The target is a DUF86 domain-containing protein from Cyanophyceae.

Target sequence: MPPNNREAGYLWDMLQAARRLQEFTTGVSYQAYLDSVLLQSAVERQLEILGEAARRMSEAFRQEHPEIPWSSIIGQRNVIAHQYDDIDLEQLWSVVTSSIPKLTAQLEALIPPLPPEIE

Starting minibinder: MTETELAARIIAVYIEGFRENRNYRRRIRRAYGGGDDDDEDEEEEEEIEAEDELYLARLRAYLAQQ

Modelled complex:
Amino acid sequence: MPPNNREAGYLWDMLQAARRLQEFTTGVSYQAYLDSVLLQSAVERQLEILGEAARRMSEAFRQEHPEIPWSSIIGQRNVIAHQYDDIDLEQLWSVVTSSIPKLTAQLEALIPPLPPEIE
Amino acid sequence: MTETELAARIIAVYIEGFRENRNYRRRIRRAYGGGDDDDEDEEEEEEIEAEDELYLARLRAYLAQQ
Repeated sequence: MPPNNREAGYLWDMLQAARRLQEFTTGVSYQAYLDSVLLQSAVERQLEILGEAARRMSEAFRQEHPEIPWSSIIGQRNVIAHQYDDIDLEQLWSVVTSSIPKLTAQLEALIPPLPPEIE
Repeated sequence: MTETELAARIIAVYIEGFRENRNYRRRIRRAYGGGDDDDEDEEEEEEIEAEDELYLARLRAYLAQQ
């Protein structure tokens, strides 16, 4: 089923965050990530945005799309938002480099088409 | 990649993302809006933009200190 307006908005928020994560880390080594509080903070912010949008997504939509790891995405946001002393940088890097590219492709397939902008 | 180059990349990504988000949400409201939740969508969009603007301001302040 196509998403409704609210679901499409949350899908867009997730996709944008996932794309930003990939853009931030393109060509960046794990050691450079560990050495940069700036990059760590940017990654954590986008993972939080991603998880909040996933949390707000309707239960019906989440059940319709079990290929997306909703609980893992939401759980990561909860750690960042509430347990910041327990943030595992290696785990976050693994999520960004190993899981986010696939998630991005999945989200791109779910975004509803938009009519062209009228100029 | 230097810290200054990373900061510049992050800023550029955020600025382009703000434009894309406004364009997408405006087009969705035009194409499919007019329903009961238009005001709620605008409030959510404003909250996201405000948080991203605050974060961008912090990044710019950080870069200025370098």

All structures and outcomes described here are computed predictions, not experimental measurements.

The Glu3Asp + Glu51Asp double swap in the binder spares predicted affinity for the target. It shortens one acidic side chain in each helix while keeping the charge. Neither version docks in a reliable orientation, and the starting design remains the current lead.

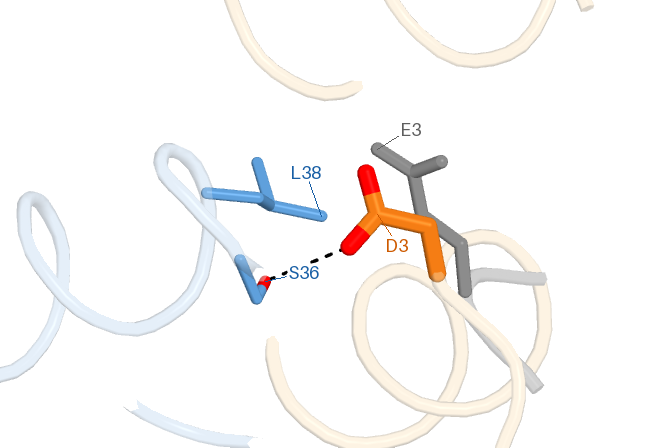
Binder Glu3Asp near target Ser36 and Leu38, with the old side chain gray, the new one orange and target residues blue. In every panel, a dashed line is a polar contact in that particular model; the text follows the consensus of the predictions, so the two can differ.

Our model suggests that Arg9His + Arg27Glu + Arg30Gln hinders recognition of the target. Helix 1 loses three positive charges and gains a negative one, but with neither design reliably placed, contacts cannot explain the decline. The swaps are dropped.

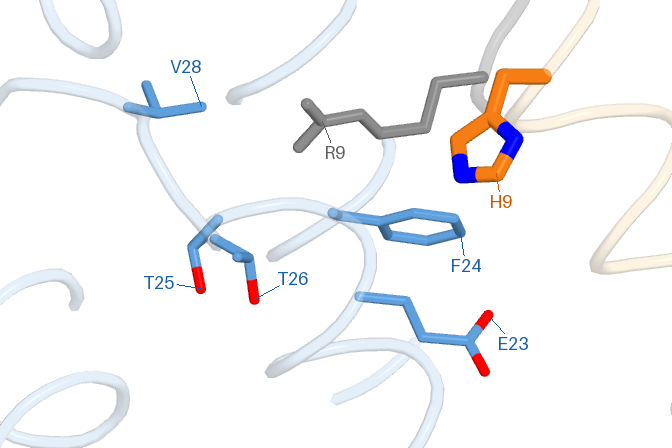
Binder Arg9His near target Glu23, Phe24 and Thr26.

For the Tyr32Thr variant, the computed affinity holds steady. Trading an aromatic ring in helix 1 for a small polar side chain leaves the binding mode unresolved, and the binder keeps Tyr32.

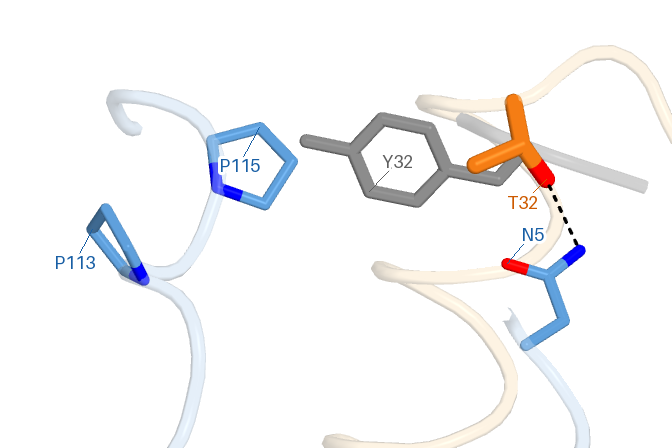
Binder Tyr32Thr with target Asn5, Pro113 and Pro115.

With Glu44Trp + Asp52Phe, the binder is expected to bind about as tightly as before. Two aromatic groups replace acids on helix 2 without producing a well-defined complex, so the current lead is unchanged.

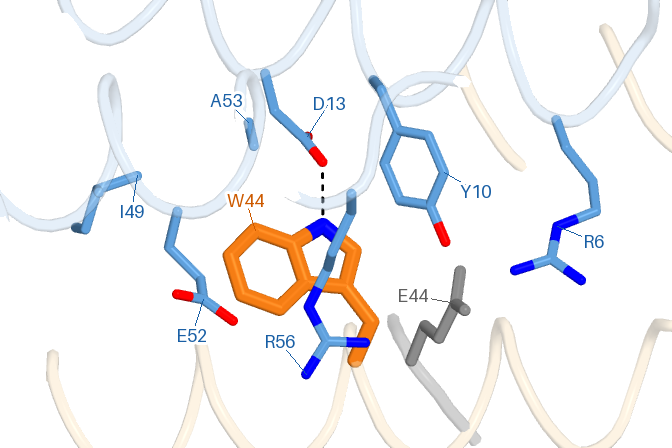
Binder Glu44Trp with target Arg6, Tyr10, Ala53 and Arg56.

The Phe18Val swap has little effect on modelled affinity. This helix 1 side chain becomes smaller but stays hydrophobic, and the binder's placement remains uncertain. The candidate is set aside.

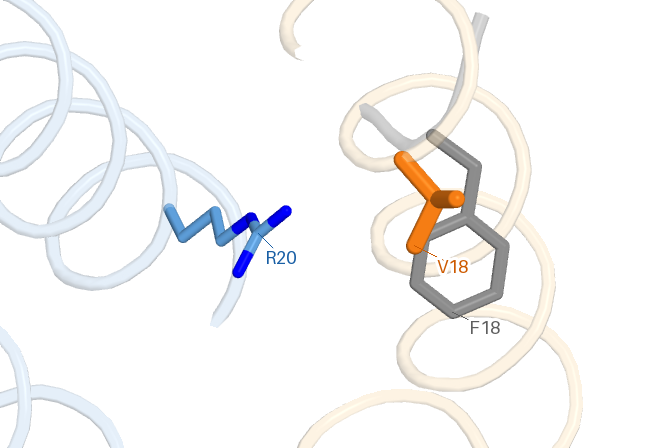
Binder Phe18Val with target Arg20.

Our model suggests that Tyr24Phe enhances recognition of the target. The binder now adopts a defined orientation, with its Phe24, on helix 1, resting against target Trp12, Ile111 and Leu114. Only a hydroxyl is removed, which suggests that this hydrophobic patch accepts the ring but disfavors burying a polar group. This candidate becomes the current lead.

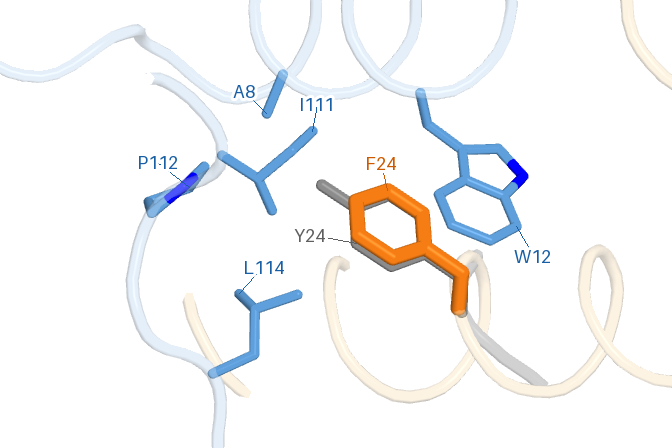
Binder Tyr24Phe with target Trp12, Ile111 and Leu114.

For the Ala7Thr variant, the predicted affinity declines sharply. Binder Ala7, in helix 1, only grazes target Leu38, yet with threonine there the complex is no longer reliably modelled. A hydroxyl beside leucine may be unfavorable, and threonine is also a poor helix former. Alanine stays.

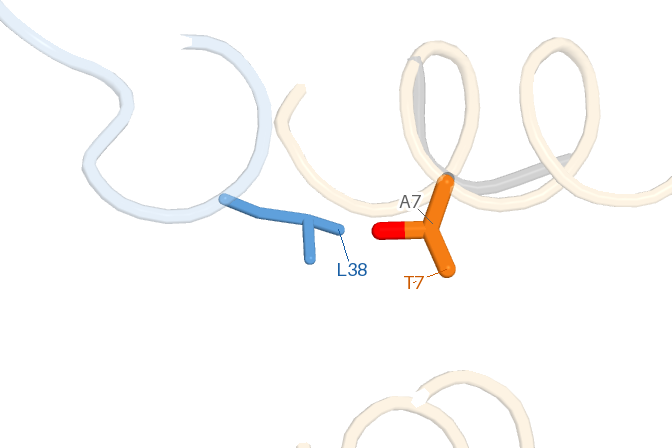
Binder Ala7Thr beside target Leu38.

With Leu6Ile + Arg26Ser, the binder is expected to bind more tightly. On helix 1, Ile6 lies against target Leu39 as leucine did, while Ser26 gives up the arginine's marginal contact with target Glu117. These small differences do not explain the gain, and neither swap is tested alone. Both enter the current lead.

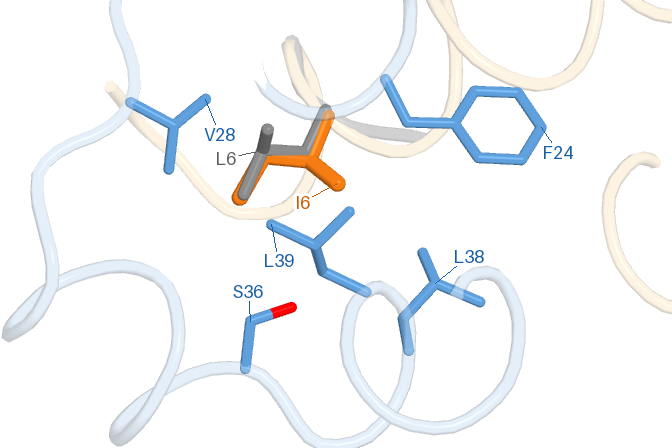
Binder Leu6Ile with target Val28, Leu38 and Leu39.

The Arg9Met + Ile10Tyr + Tyr14Trp combination severely compromises predicted affinity. In the current lead, all three helix 1 residues touch target Phe24. Binder Arg9 also hydrogen-bonds to the target backbone at Glu23, Phe24 and Thr26, Ile10 meets target Ala42, and Tyr14 hydrogen-bonds to target Gln46. The candidate has no dependable binding mode and is discarded. Lost hydrogen bonds and crowding by larger rings could both contribute.

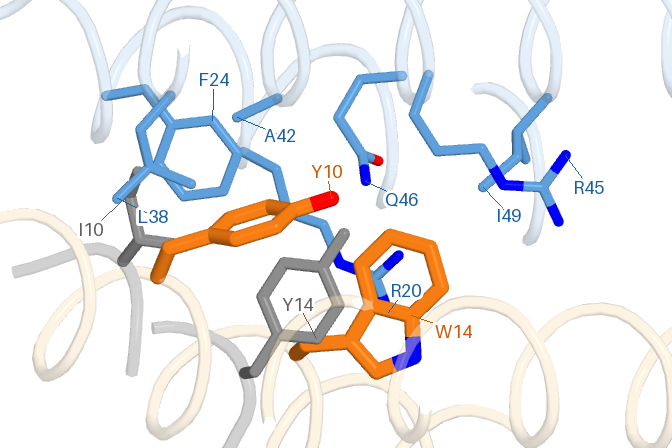
Binder Ile10Tyr + Tyr14Trp with target Phe24, Ala42 and Gln46.

Our model suggests that Arg25Phe does not appreciably affect recognition. This helix 1 position exchanges a salt bridge to target Asp13 for packing against target Gly9 and Trp12. New contacts appear with target Leu38, Ala8 and Pro115, but binder Tyr32 lets go of target Pro3, Asn4 and Asn5. Gains and losses may cancel, and Arg25 is retained.

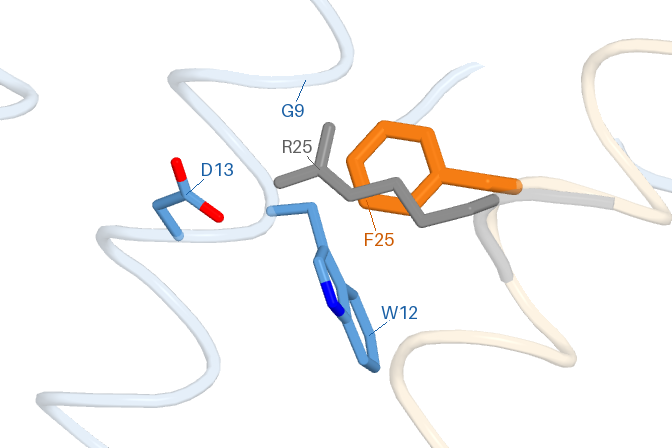
Binder Arg25Phe with target Gly9, Trp12 and Asp13.

For the Glu3Asp variant, the modelled affinity holds steady. The shorter acid, at the start of helix 1, keeps the hydrogen bond to target Ser36 but stops packing against that residue and target Leu38. Binder Ile6 picks up a contact with the latter, perhaps compensating. The swap is not adopted.

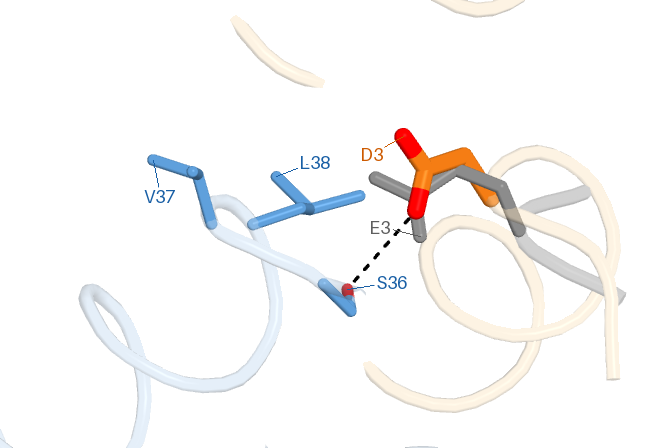
Binder Glu3Asp with target Ser36, Val37 and Leu38.

With Asp38Met, the binder is expected to bind roughly as tightly. The position lies in the loop between the binder's helices, where neither side chain makes a lasting target contact, which probably accounts for the indifference. The current lead stands.

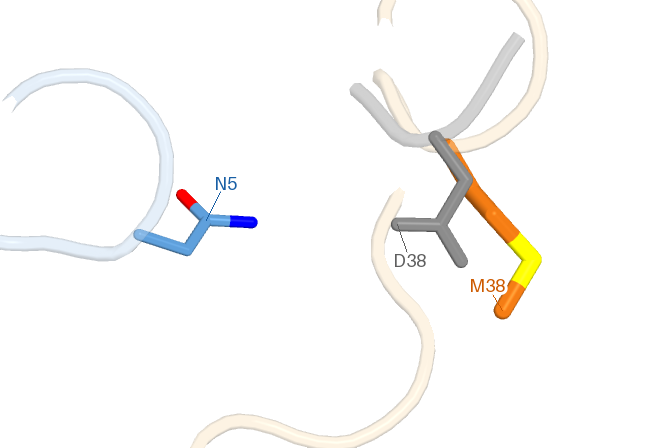
Binder Asp38Met with target Asn5.

The Tyr14Glu + Arg25Ser + Arg30Tyr combination greatly compromises computed affinity. It removes three interacting side chains from helix 1: Tyr14 engages target Phe24 and Gln46, Arg25 pairs with target Asp13, and Arg30 lies along target Pro115 and Ile118 while hydrogen-bonding to the Pro116 backbone. No reliable complex remains, although the damage cannot be assigned to one swap. None is kept.

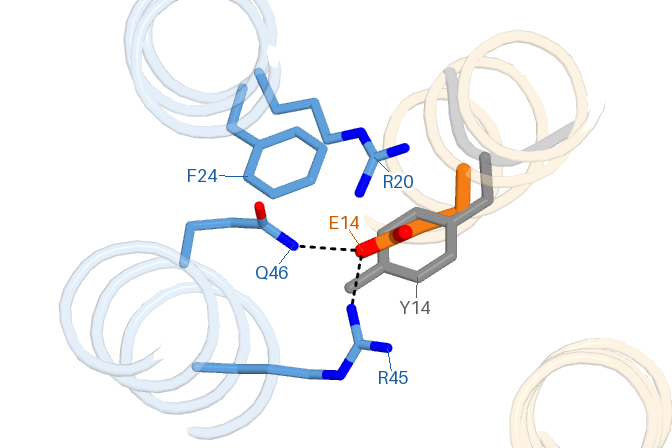
Binder Tyr14Glu with target Arg20, Phe24, Arg45 and Gln46.

Our model suggests that Phe24Leu + Arg25Tyr strongly hinders recognition. The swaps remove the ring seated against target Trp12, Ile111 and Leu114 and the salt bridge to target Asp13, and the binder loses its defined orientation. Because phenylalanine is tolerated at binder position 25, the likelier cause is that leucine fills the hydrophobic patch poorly, though that swap is not isolated. The candidate is rejected.

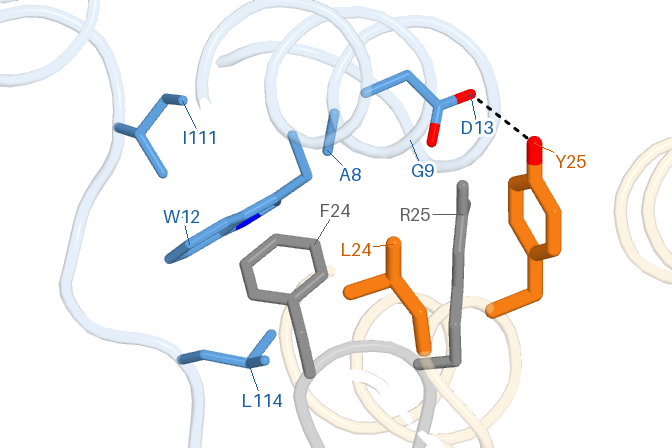
Binder Phe24Leu + Arg25Tyr with target Trp12, Asp13, Ile111 and Leu114.

For the Ala7Ile + Glu44Leu variant, the predicted affinity improves. Binder Ile7 packs against target Leu38, which alanine scarcely reached. Isoleucine is branched like threonine, so polarity seems a better explanation than shape for the earlier loss here. On helix 2, Leu44 trades a salt bridge with target Arg6 for packing against target Tyr10, Ala53 and Arg56.

Elsewhere, the binder gains packing with target Thr26, Gly27 and Val28, while losing a hydrogen bond to the target Phe24 backbone and the salt bridge to target Asp13. Added nonpolar contact at either swapped site may outweigh these losses, and both swaps join the current lead.

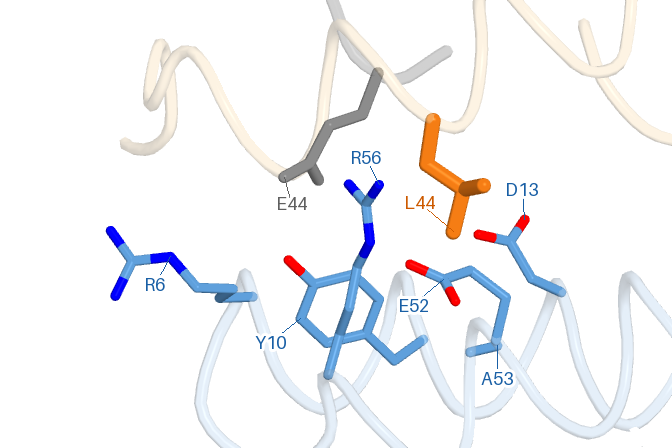
Binder Glu44Leu with target Arg6, Tyr10, Ala53 and Arg56.

With Arg9Gln + Asn23Ser + Tyr55Phe, the binder is expected to bind more tightly. Binder Gln9 hydrogen-bonds to the target backbone at Glu23, Phe24 and Thr26, restoring the Phe24 bond that arginine had lost. Binder Ser23, also in helix 1, still touches target Glu117 but without a hydrogen bond. On helix 2, Phe55 stays against target Ser41 and Ala42 while giving up tyrosine's bonds to the target backbone at Leu38 and Ala42.

Binder Arg58 also reaches target Leu38, and target Ala8 now meets binder Tyr32 instead of binder Phe24. The glutamine amide may suit the target backbone well, but the individual contributions are unresolved. All three swaps are carried forward.

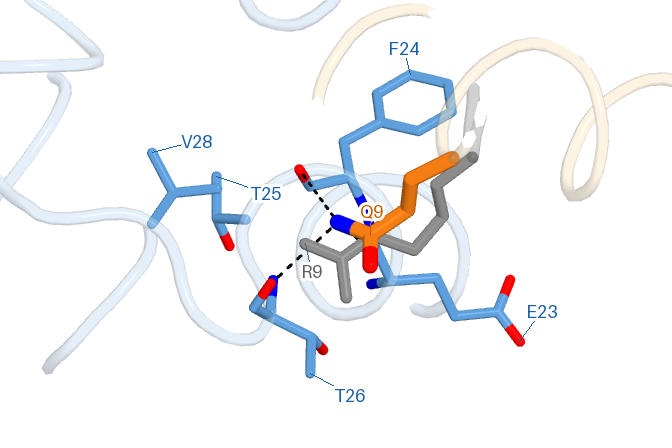
Binder Arg9Gln with target Glu23, Phe24 and Thr26.

The Asn21Asp + Asp41Thr pair spares predicted affinity. In helix 1, Asp21 preserves the hydrogen bond to target Trp12 but brings a negative charge close to target Asp13. In helix 2, Thr41 contacts target Tyr10 as aspartate did, and Phe55 gains a contact with target Leu38. Any repulsion appears small or offset, and the current lead is unchanged.

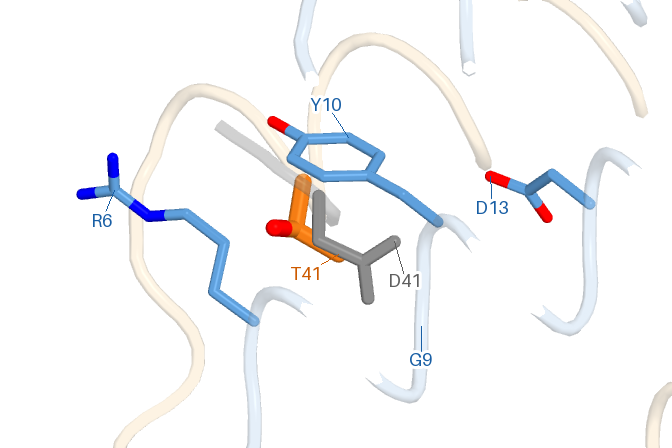
Binder Asp41Thr with target Arg6, Gly9, Tyr10 and Asp13.

Our model suggests that Glu20Leu + Ile28Tyr + Ala31Leu hinders recognition. These helix 1 positions keep their respective contacts with target Trp12, Leu114 and Pro115. Binder Tyr28 adds hydrogen bonds to target Asn4 and Asn5 and packing with target Asn5 and Ala8, while binder Arg27 gains packing with target Pro115. However, binder Tyr32 loses its hydrogen bond to the target Pro3 backbone and its packing with target Asn4 and Ala8. The two tyrosines may compete for one site, although the other swaps could also matter. The candidate is dropped.

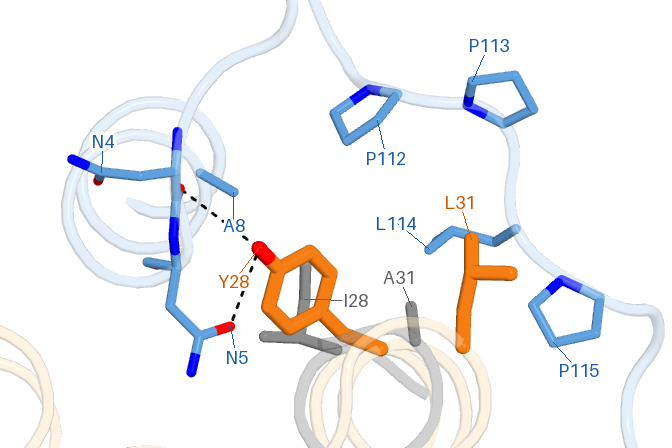
Binder Ile28Tyr + Ala31Leu with target Asn4, Asn5, Ala8, Leu114 and Pro115.

The best design overall carries Leu6Ile + Ala7Ile + Arg9Gln + Asn23Ser + Tyr24Phe + Arg26Ser + Glu44Leu + Tyr55Phe. It is predicted to bind far better than the starting design, through a confidently modelled interface.

Final sequence: MTETEIIAQIIAVYIEGFRENRSFRSRIRRAYGGGDDDDEDEELEEEIEAEDELFLARLRAYLAQQ

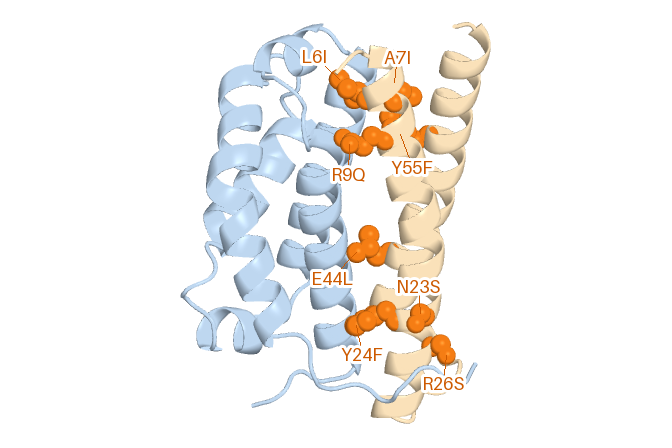
The final complex, with the target pale blue, the binder pale orange and side chains that differ from the start as orange spheres.

Against this target, the predictions favor hydrophobic packing along both binder helices, supported by polar contacts. The clearest preference is for phenylalanine at binder position 24, facing target Trp12, Ile111 and Leu114. Combined swaps also support isoleucines at 6 and 7 against target Leu39 and Leu38, glutamine at 9 for backbone hydrogen bonds, leucine at 44 beside target Tyr10, and phenylalanine at 55 over target Ser41 and Ala42. Binder Ile10, Tyr14, Arg30 and Tyr32 appear worth preserving, though that evidence is indirect. In the final model, binder Arg25, Glu40, Glu51 and Asp52 form salt bridges with target Asp13, Arg6, Arg45 and Arg20, respectively, but the first seems replaceable by packing.

The predictions disfavor the hydroxyl-bearing threonine at binder position 7 and tyrosine at 24, both of which face nonpolar surfaces. Less certainly, they argue against losing the ring at 24, replacing Tyr14, or adding aromatic bulk at 10 and 28.